Student: What is the target, and where does the binder sit on it?

Tutor: It is a response regulator receiver domain-containing protein from Maritalea mobilis. The binder, a nanobody, covers a helix and the neighbouring strand, where hydrophobic side chains lie among acidic ones. The structures are computed, so every effect on binding is a prediction rather than a measurement.

Student: The target sequence is: MCMTNFISNSVLIVEDDPFVLMDACDAVASLGVECLVASDCESADSILQSRPCSCALLDFDLKQENSVPIAQQLATQGTPFCFVSGRSKQEILAATGFEAPVFTKPVNYAEIAETLLSST

The starting nanobody, numbered sequentially along its chain, is: QVQLQESGGGLVQAGGSLRLSCAASGNIFSEAIMGWYRQAPGKERELVAGILSSGRTRYADSVKGRFTISRDNAKNTVYLQMNSLKPEDTAVYYCAVNNYENPKYYRYEKYWGQGTQVTVSS

Co-folded model of the target and the binder:
């Protein structure tokens, strides 16, 4: 029994609005996948230092920062991710010089998570 | 880790009112959402209302203006005042706590009560 290997996927959600976090995590949990949550880059970095995640959904605009530092870390690690934002991909690229997948709000978090998980 | 005890359900005629209560015990983090979901027969469970410790709320469109959620932070108790009840409000109502900052694992954790039946007759 205790030698059973359960490979459990985990999705990191980075978002500063608790109700949006609830929506995103409820959707991810409906897939049977563990949901890890952070409300800022410091917390997201702490999670990523302590354990890997299978993919991440990053709100671009956080309270007093953007999530590009976490996106850069994930890209370096080869972890699938995307931004979820009211901004377009072109707006984010123009503002930051960072090119990444972007899904414009409103979104279906379960569909995005499924897409990212399938690329792992 | 979180235990929930609901009360206040029952049978009421359309147009009537009920007040649901839910006492929570255990570790409830400062960013936790306390709230109510409902599930009618043959339907999926849906959010009715949620409330943060700050008092910020969210309601399903179908209950706005009729239902009011409130919270006593000292008692970790959430209330749902249901006014102008309609037959379509008939469901099992579940208290829920969405704890999403666990100090050890940063996990999204959701806890459910046993549910309380609300039946609105015409």
């Amino acid at each position: 029994m205790c030698m059973t290997n359960f490979i459990s996927n985990s999705v990191l959600i980075v978002e500063d609005d608790p109700f949006v976090l609830m929506d995103a995590c409820d959707a991810v949990a409906s897939l049977g996948v563990e949901c890890l949550v952070a409300s800022d880059c410091e917390s997201a970095d702490s999670i990523l230092q302590s354990r890997p995640c299978s993919c991440a959904l990053l709100d671009f605009d956080l309270k007093q920062e953007n999530s590009v530092p976490i996106a850069q870390q994930l890209a370096t690690q080869g972890t699938p991710f995307c931004f979820v934002s009211g901004r377009s991909k072109q707006e984010i690229l123009a503002a930051t010089g960072f090119e990444a997948p972007v899904f414009t709000k409103p979104v279906n978090y379960a569909e995005i998570a499924e897409t990212l998980l399938s690329s792992t | 880790q979180v235990q929930l005890q609901e009360s206040g359900g029952g049978l009421v005629q359309a147009g009537g009112s009920l007040r649901l209560s839910c006492a929570a015990s255990g570790n409830i983090f400062s960013e936790a959402i306390m709230g109510w979901y409902r599930q009618a027969p043959g339907k999926e469970r849906e959010l009715v209302a949620g409330i943060l410790s700050s008092g910020r709320t969210r309601y399903a469109d179908s209950v706005k203006g009729r239902f009011t959620i409130s919270r006593d932070n000292a008692k970790n108790t959430v209330y749902l005042q249901m006014n102008s009840l309609k037959p379509e409000d008939t469901a099992v109502y579940y208290c829920a706590v969405n704890n999403y900052e666990n100090p050890k694992y940063y996990r999204y954790e959701k806890y459910w009560g046993q549910g309380t039946q609300v039946t609105v007759s015409s």

What does valine in place of Tyr106, in the binder's CDR3, do?

Tutor: Predicted affinity is about the same, and the starting design stays. Tyrosine rests against target Ile47, whereas valine leans on target Val37. Both form a backbone hydrogen bond with Val37, so that link does not need an aromatic ring.

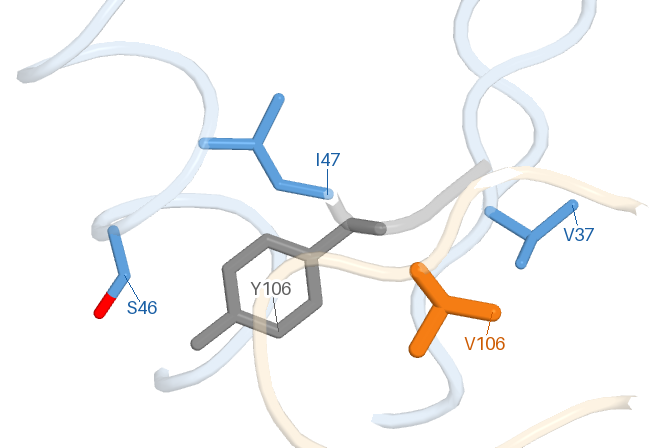
Valine in place of Tyr106, with the old side chain gray, the new one orange, and target Val37, Ser46 and Ile47 blue. Throughout, dashed lines are the polar contacts of just the one model drawn; the text goes by what most predictions agree on, which may be fewer bonds.

Student: And tyrosine in place of Arg58, in CDR2?

Tutor: That is a far poorer predicted binder. Arginine lies against target Phe19 and forms a salt bridge with target Asp23. The variant has no reliable modelled placement, so losing that charge pair is only a plausible cause.

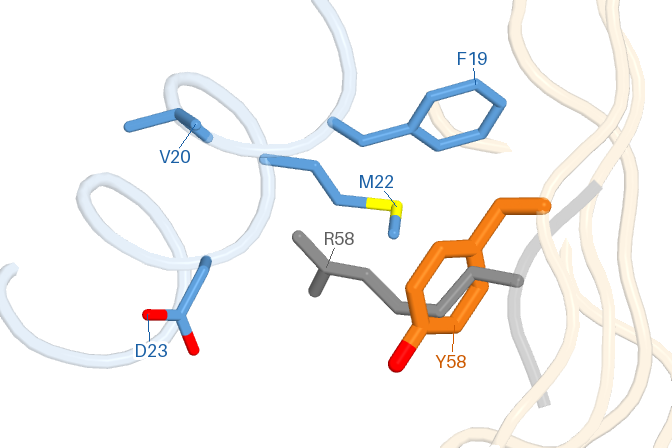
Tyrosine in place of Arg58, near target Phe19, Met22 and Asp23.

Student: What about phenylalanine in place of Tyr100 with proline in place of Tyr106, both in CDR3?

Tutor: Predicted affinity is higher, making this the best design so far. Phe100 keeps the contacts with target Leu21 and Val37, while Pro106 keeps those with target Ile47 and the Val37 backbone. Binder Pro103 also settles against target Ser43. Proline may stiffen the loop and phenylalanine may suit its nonpolar neighbours, but their effects are not separated here.

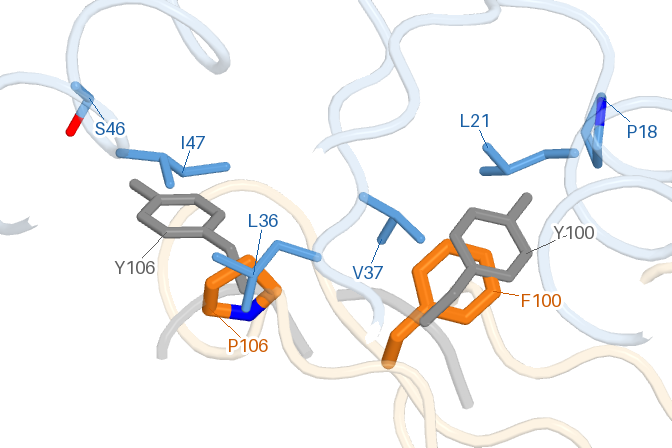
Phenylalanine in place of Tyr100 and proline in place of Tyr106, near target Leu21, Val37 and Ile47.

Student: From there, how do glutamate in place of Asn98 and phenylalanine in place of Pro103 fare in CDR3?

Tutor: They make a much poorer predicted binder. Residue 98 still meets target Met22, but Phe103 only grazes target Ser43 and Ser46, and binder Pro106 loses its backbone bond to target Val37. The loop may be distorted, and glutamate may be unwelcome on this acidic surface.

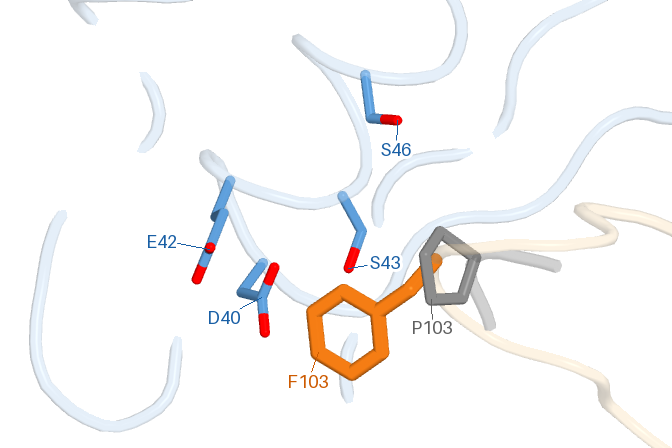
Phenylalanine in place of Pro103, near target Ser43 and Ser46.

Student: What about isoleucine in place of Leu52 in CDR2, with serine in place of Asn102 and tyrosine in place of Pro106 in CDR3?

Tutor: Predicted affinity is lower. Ile52 covers target Pro18 and Phe19 as leucine does, and Tyr106 keeps the backbone bond. However, Ser102 gives up asparagine's contacts with target Ala38 and Ser43, and binder Pro103 leaves Ser43 too, suggesting a less well seated loop.

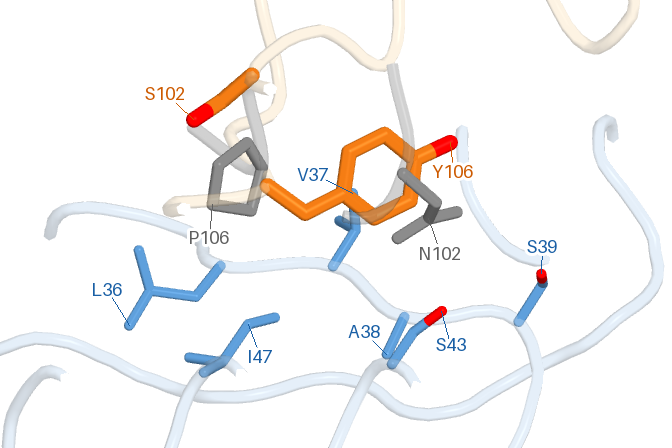
Tyrosine in place of Pro106 and serine in place of Asn102, near target Val37, Ala38, Ser43 and Ile47.

Student: Suppose the design has leucine in place of Gly50 in CDR2, plus glutamine in place of Asn98 and asparagine in place of Arg107 in CDR3?

Tutor: It is a poorer predicted binder. Leu50 reaches target Phe19 and Met22, where glycine only brushes Phe19, and Gln98 stays on Met22. Asn107 loses arginine's salt bridge to target Glu34, a possible cost, although any of the three substitutions could contribute.

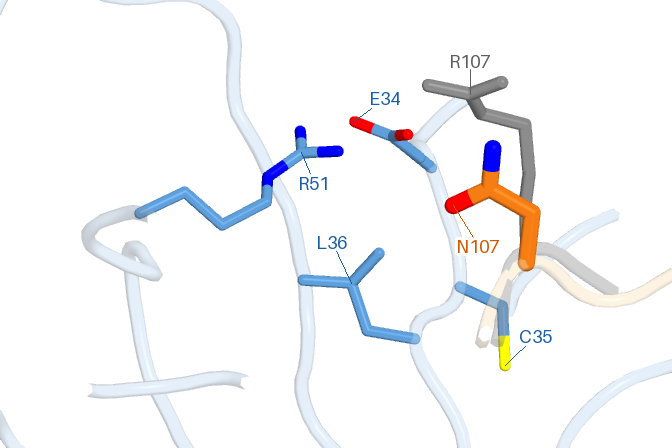
Asparagine in place of Arg107, near target Glu34, Leu36 and Arg51.

Student: And isoleucine in place of Glu31 in CDR1, with asparagine in place of Ser54 in CDR2?

Tutor: Predicted affinity is far lower. Neither original residue touches the target consistently, and the variant cannot be positioned with confidence, so the contacts do not explain this result.

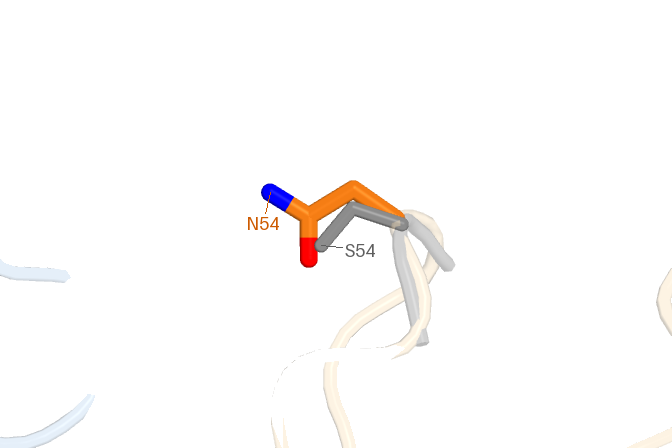
Asparagine in place of Ser54, overlaid on the earlier design's pose, with no target residue near enough to draw.

Student: What comes of leucine in place of Arg56 in CDR2, tyrosine in place of Asn102 and asparagine in place of Pro106?

Tutor: The result is a much poorer predicted binder. Leu56 still touches target Phe19 but cannot replace the salt bridge to target Asp17. Residue 102 shifts from target Ala38 and Ser43 to Ser39. Asn106 touches target Val37 but loses both the backbone bond and the contact with target Ile47. Anchors in both loops disappear, which may explain the size of the drop.

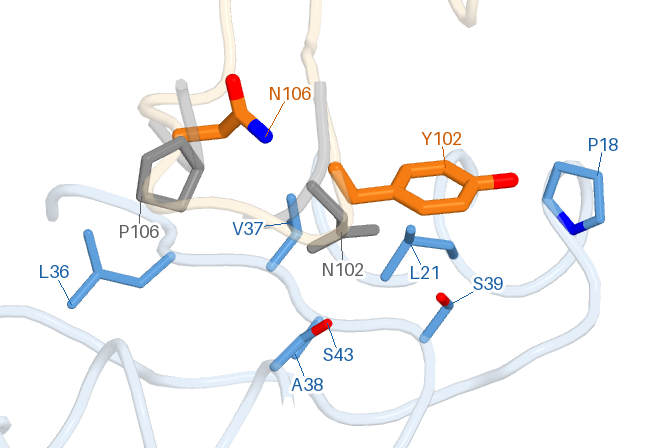
Asparagine in place of Pro106 and tyrosine in place of Asn102, near target Val37, Ala38 and Ser39.

Student: What does tyrosine in place of Asn102 do alone?

Tutor: Predicted affinity is essentially unchanged, so asparagine stays. The ring spreads over target Leu21, Val37, Ala38 and Ser39, yet the broader contact brings no clear benefit. This points toward the other two substitutions, or the combination, as the previous design's problem.

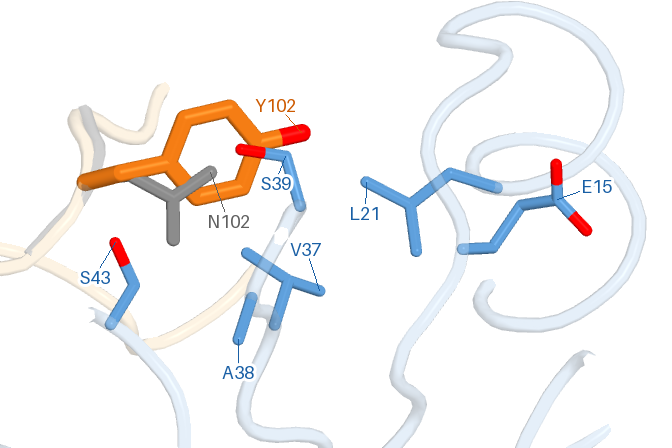
Tyrosine in place of Asn102, near target Leu21, Val37, Ala38 and Ser39.

Student: How about threonine in place of Leu52?

Tutor: This is a better predicted binder and becomes the best design so far. Threonine meets target Pro18 and Phe19 just as leucine does, while binder Ile33 loses contact with Phe19. A smaller, more polar side chain may fit more comfortably here, though the contacts give no clear reason.

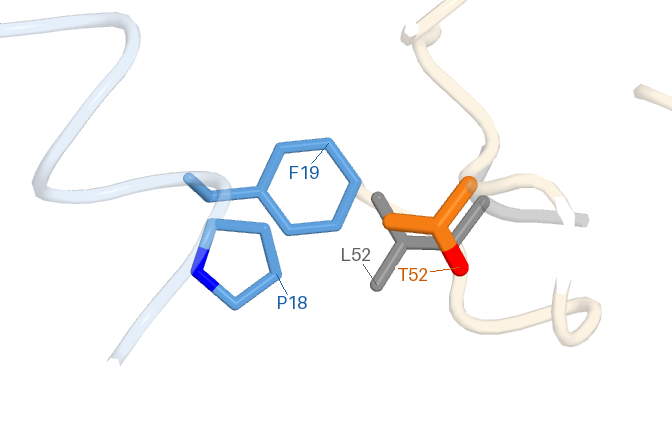
Threonine in place of Leu52, beside target Pro18 and Phe19.

Student: With Thr52 carried forward, what does leucine in place of Pro106 do?

Tutor: It lowers predicted affinity sharply. Leucine preserves the backbone bond to target Val37 and the contact with target Ile47. Elsewhere, binder Phe100 moves from target Val37 to Met22, and binder Asn102 loses its hydrogen bond and packing with target Ala38. Proline's ring restricts the backbone, so it may be shaping the whole loop.

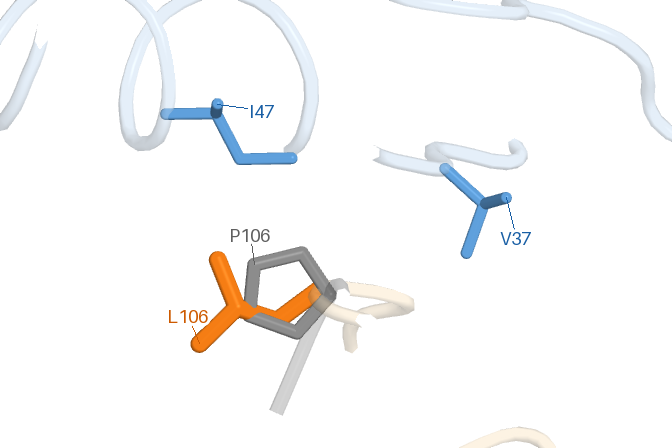
Leucine in place of Pro106, beside target Val37 and Ile47.

Student: And lysine in place of Pro106?

Tutor: Again predicted affinity is much lower. The local contacts survive, but binder Asn102 parts from target Ala38 and Ser43. Since tyrosine and valine perform alike in the starting design, and both leucine and lysine fall well short of proline, backbone shape seems more important here than side-chain size.

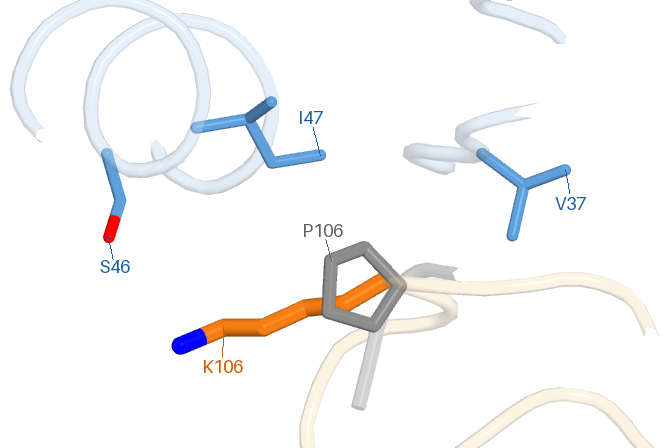
Lysine in place of Pro106, near target Val37, Ser46 and Ile47.

Student: What happens with glutamate in place of Arg107?

Tutor: The design is a poorer predicted binder. The salt bridge with target Glu34 gives way to two negative charges close together. Glutamate does pair with target Arg51, but apparently that cannot compensate. Binder Asn102 also loses its hold on target Ala38 and Ser43.

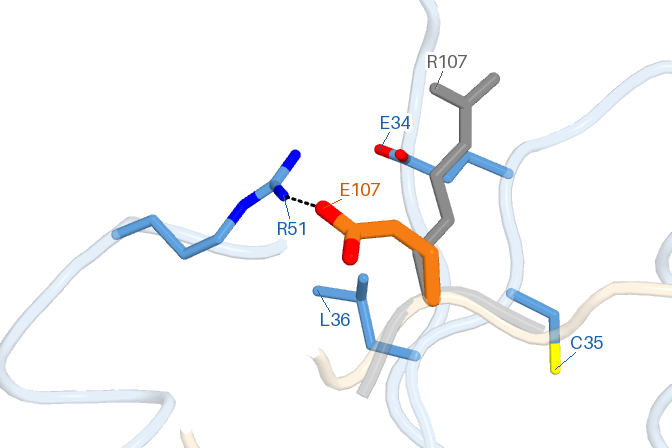
Glutamate in place of Arg107, near target Glu34, Leu36 and Arg51.

Student: What about leucine in place of Glu31 and valine in place of Ile33 in CDR1, with glycine in place of Glu101 in CDR3?

Tutor: Predicted affinity is higher, and all three enter the best design so far. Leu31 gains a contact with target Pro18, and Val33 adds target Phe19 to Pro18 and Met22. Residue 101 has no lasting contact either way. Binder Asn98 now hydrogen-bonds to target Asp26 and binder Phe100 reaches target Met22 and Cys25, although binder Asn102 lets go of target Ala38 and Ser43. Fuller hydrophobic coverage and two fewer negative charges facing an acidic target could both help, but no single substitution can take the credit.

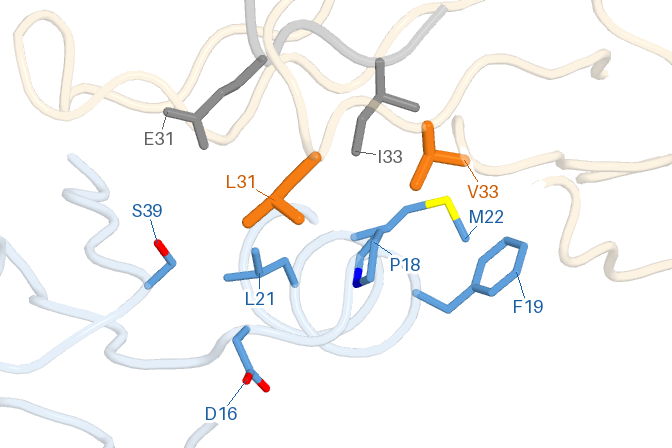
Valine in place of Ile33 and leucine in place of Glu31, near target Pro18, Phe19 and Met22.

Student: On that design, how do leucine in place of Asn98 and glutamine in place of Glu109 fare in CDR3?

Tutor: They give a far poorer predicted binder, with no trustworthy pose. Glu109 has no stable target contact, while Asn98 touches target Met22 and bonds to target Asp26. Leucine's side chain cannot make that hydrogen bond, which is a tentative explanation.

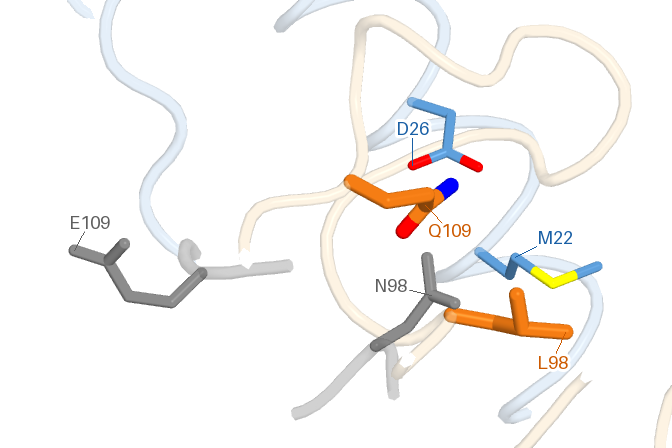
Leucine in place of Asn98 and glutamine in place of Glu109, overlaid on the earlier design's pose with target Met22 and Asp26.

Student: And asparagine in place of Gly50?

Tutor: Predicted affinity is lower. The new side chain presses against target Phe19 and Met22, but binder Asn98 loses its bond to target Asp26 and binder Tyr108 leaves target Ala29. Added bulk may nudge the nanobody along the helix, which would also fit the earlier design containing Leu50.

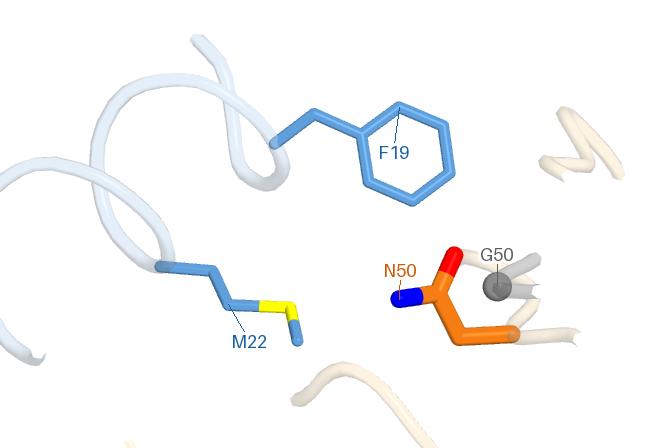
Asparagine in place of Gly50, beside target Phe19 and Met22.

Student: What about valine in place of Thr52, with phenylalanine in place of Arg107 and serine in place of Tyr108 in CDR3?

Tutor: That combination is a poorer predicted binder. Val52 retains target Pro18 and Phe19, and Phe107 touches target Leu36 and Arg51 as well as Glu34. Ser108 keeps the backbone bond to target Cys35 but loses tyrosine's hydrogen bond to target Asp26 and its contact with target Ala29, plausibly because it is too short.

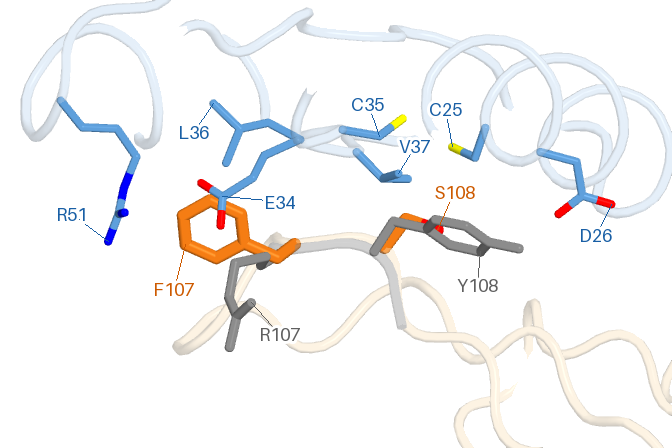
Serine in place of Tyr108 and phenylalanine in place of Arg107, near target Asp26, Glu34, Cys35 and Arg51.

Student: And leucine in place of Arg58, tyrosine in place of Pro103 and phenylalanine in place of Tyr108?

Tutor: Predicted affinity is far lower. Tyr103 meets target Ser43 more fully, but Leu58 forfeits the salt bridge to target Asp23. Phe108, lacking the hydroxyl, loses the bond to target Asp26, and it also leaves target Ala29. Binder Asn98 loses its Asp26 bond too, and binder Leu31 leaves target Pro18. The combined loss of polar partners is a likely cause.

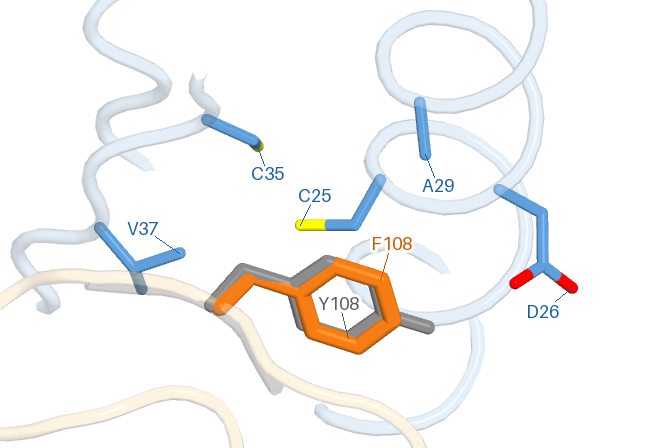
Phenylalanine in place of Tyr108, near target Cys25, Asp26, Ala29 and Cys35.

Student: Which design is best overall?

Tutor: It is the one carrying Leu31, Val33, Thr52, Phe100, Gly101 and Pro106, a far better predicted binder than the start, with a confidently modelled interface. Its sequence is: QVQLQESGGGLVQAGGSLRLSCAASGNIFSLAVMGWYRQAPGKERELVAGITSSGRTRYADSVKGRFTISRDNAKNTVYLQMNSLKPEDTAVYYCAVNNFGNPKYPRYEKYWGQGTQVTVSS

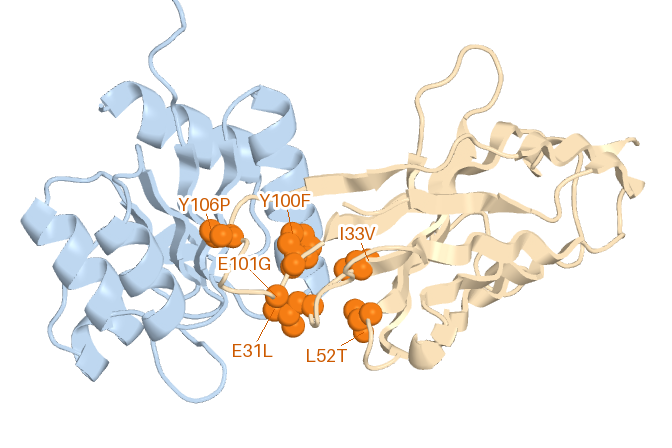
The whole final complex, with the target pale blue, the binder pale orange and the side chains that differ from the start as orange spheres.

Student: So what does this target want from a binder?

Tutor: The predictions favor modestly sized side chains over target Pro18, Phe19 and Met22, supplied by binder Leu31, Val33 and Thr52, with binder Phe100 spanning the helix and target Val37. Of those substitutions, only Thr52 shows its benefit alone. Along the strand, they favor backbone hydrogen bonds from binder Pro106 and Tyr108 to target Val37 and Cys35, with proline probably holding the loop in shape.

They also favor positive or hydrogen-bonding partners for the target's acids: binder Arg56 for Asp17, Arg58 for Asp23, and Asn98, Tyr108 and Lys110 for Asp26. Beside target Glu34, arginine at binder position 107 is preferred to glutamate, though in the final design it makes contact without a salt bridge. The changes to avoid, as modelled, are removing those polar partners, replacing binder Pro106 and adding bulk at binder Gly50, even when the new side chain touches more of the target.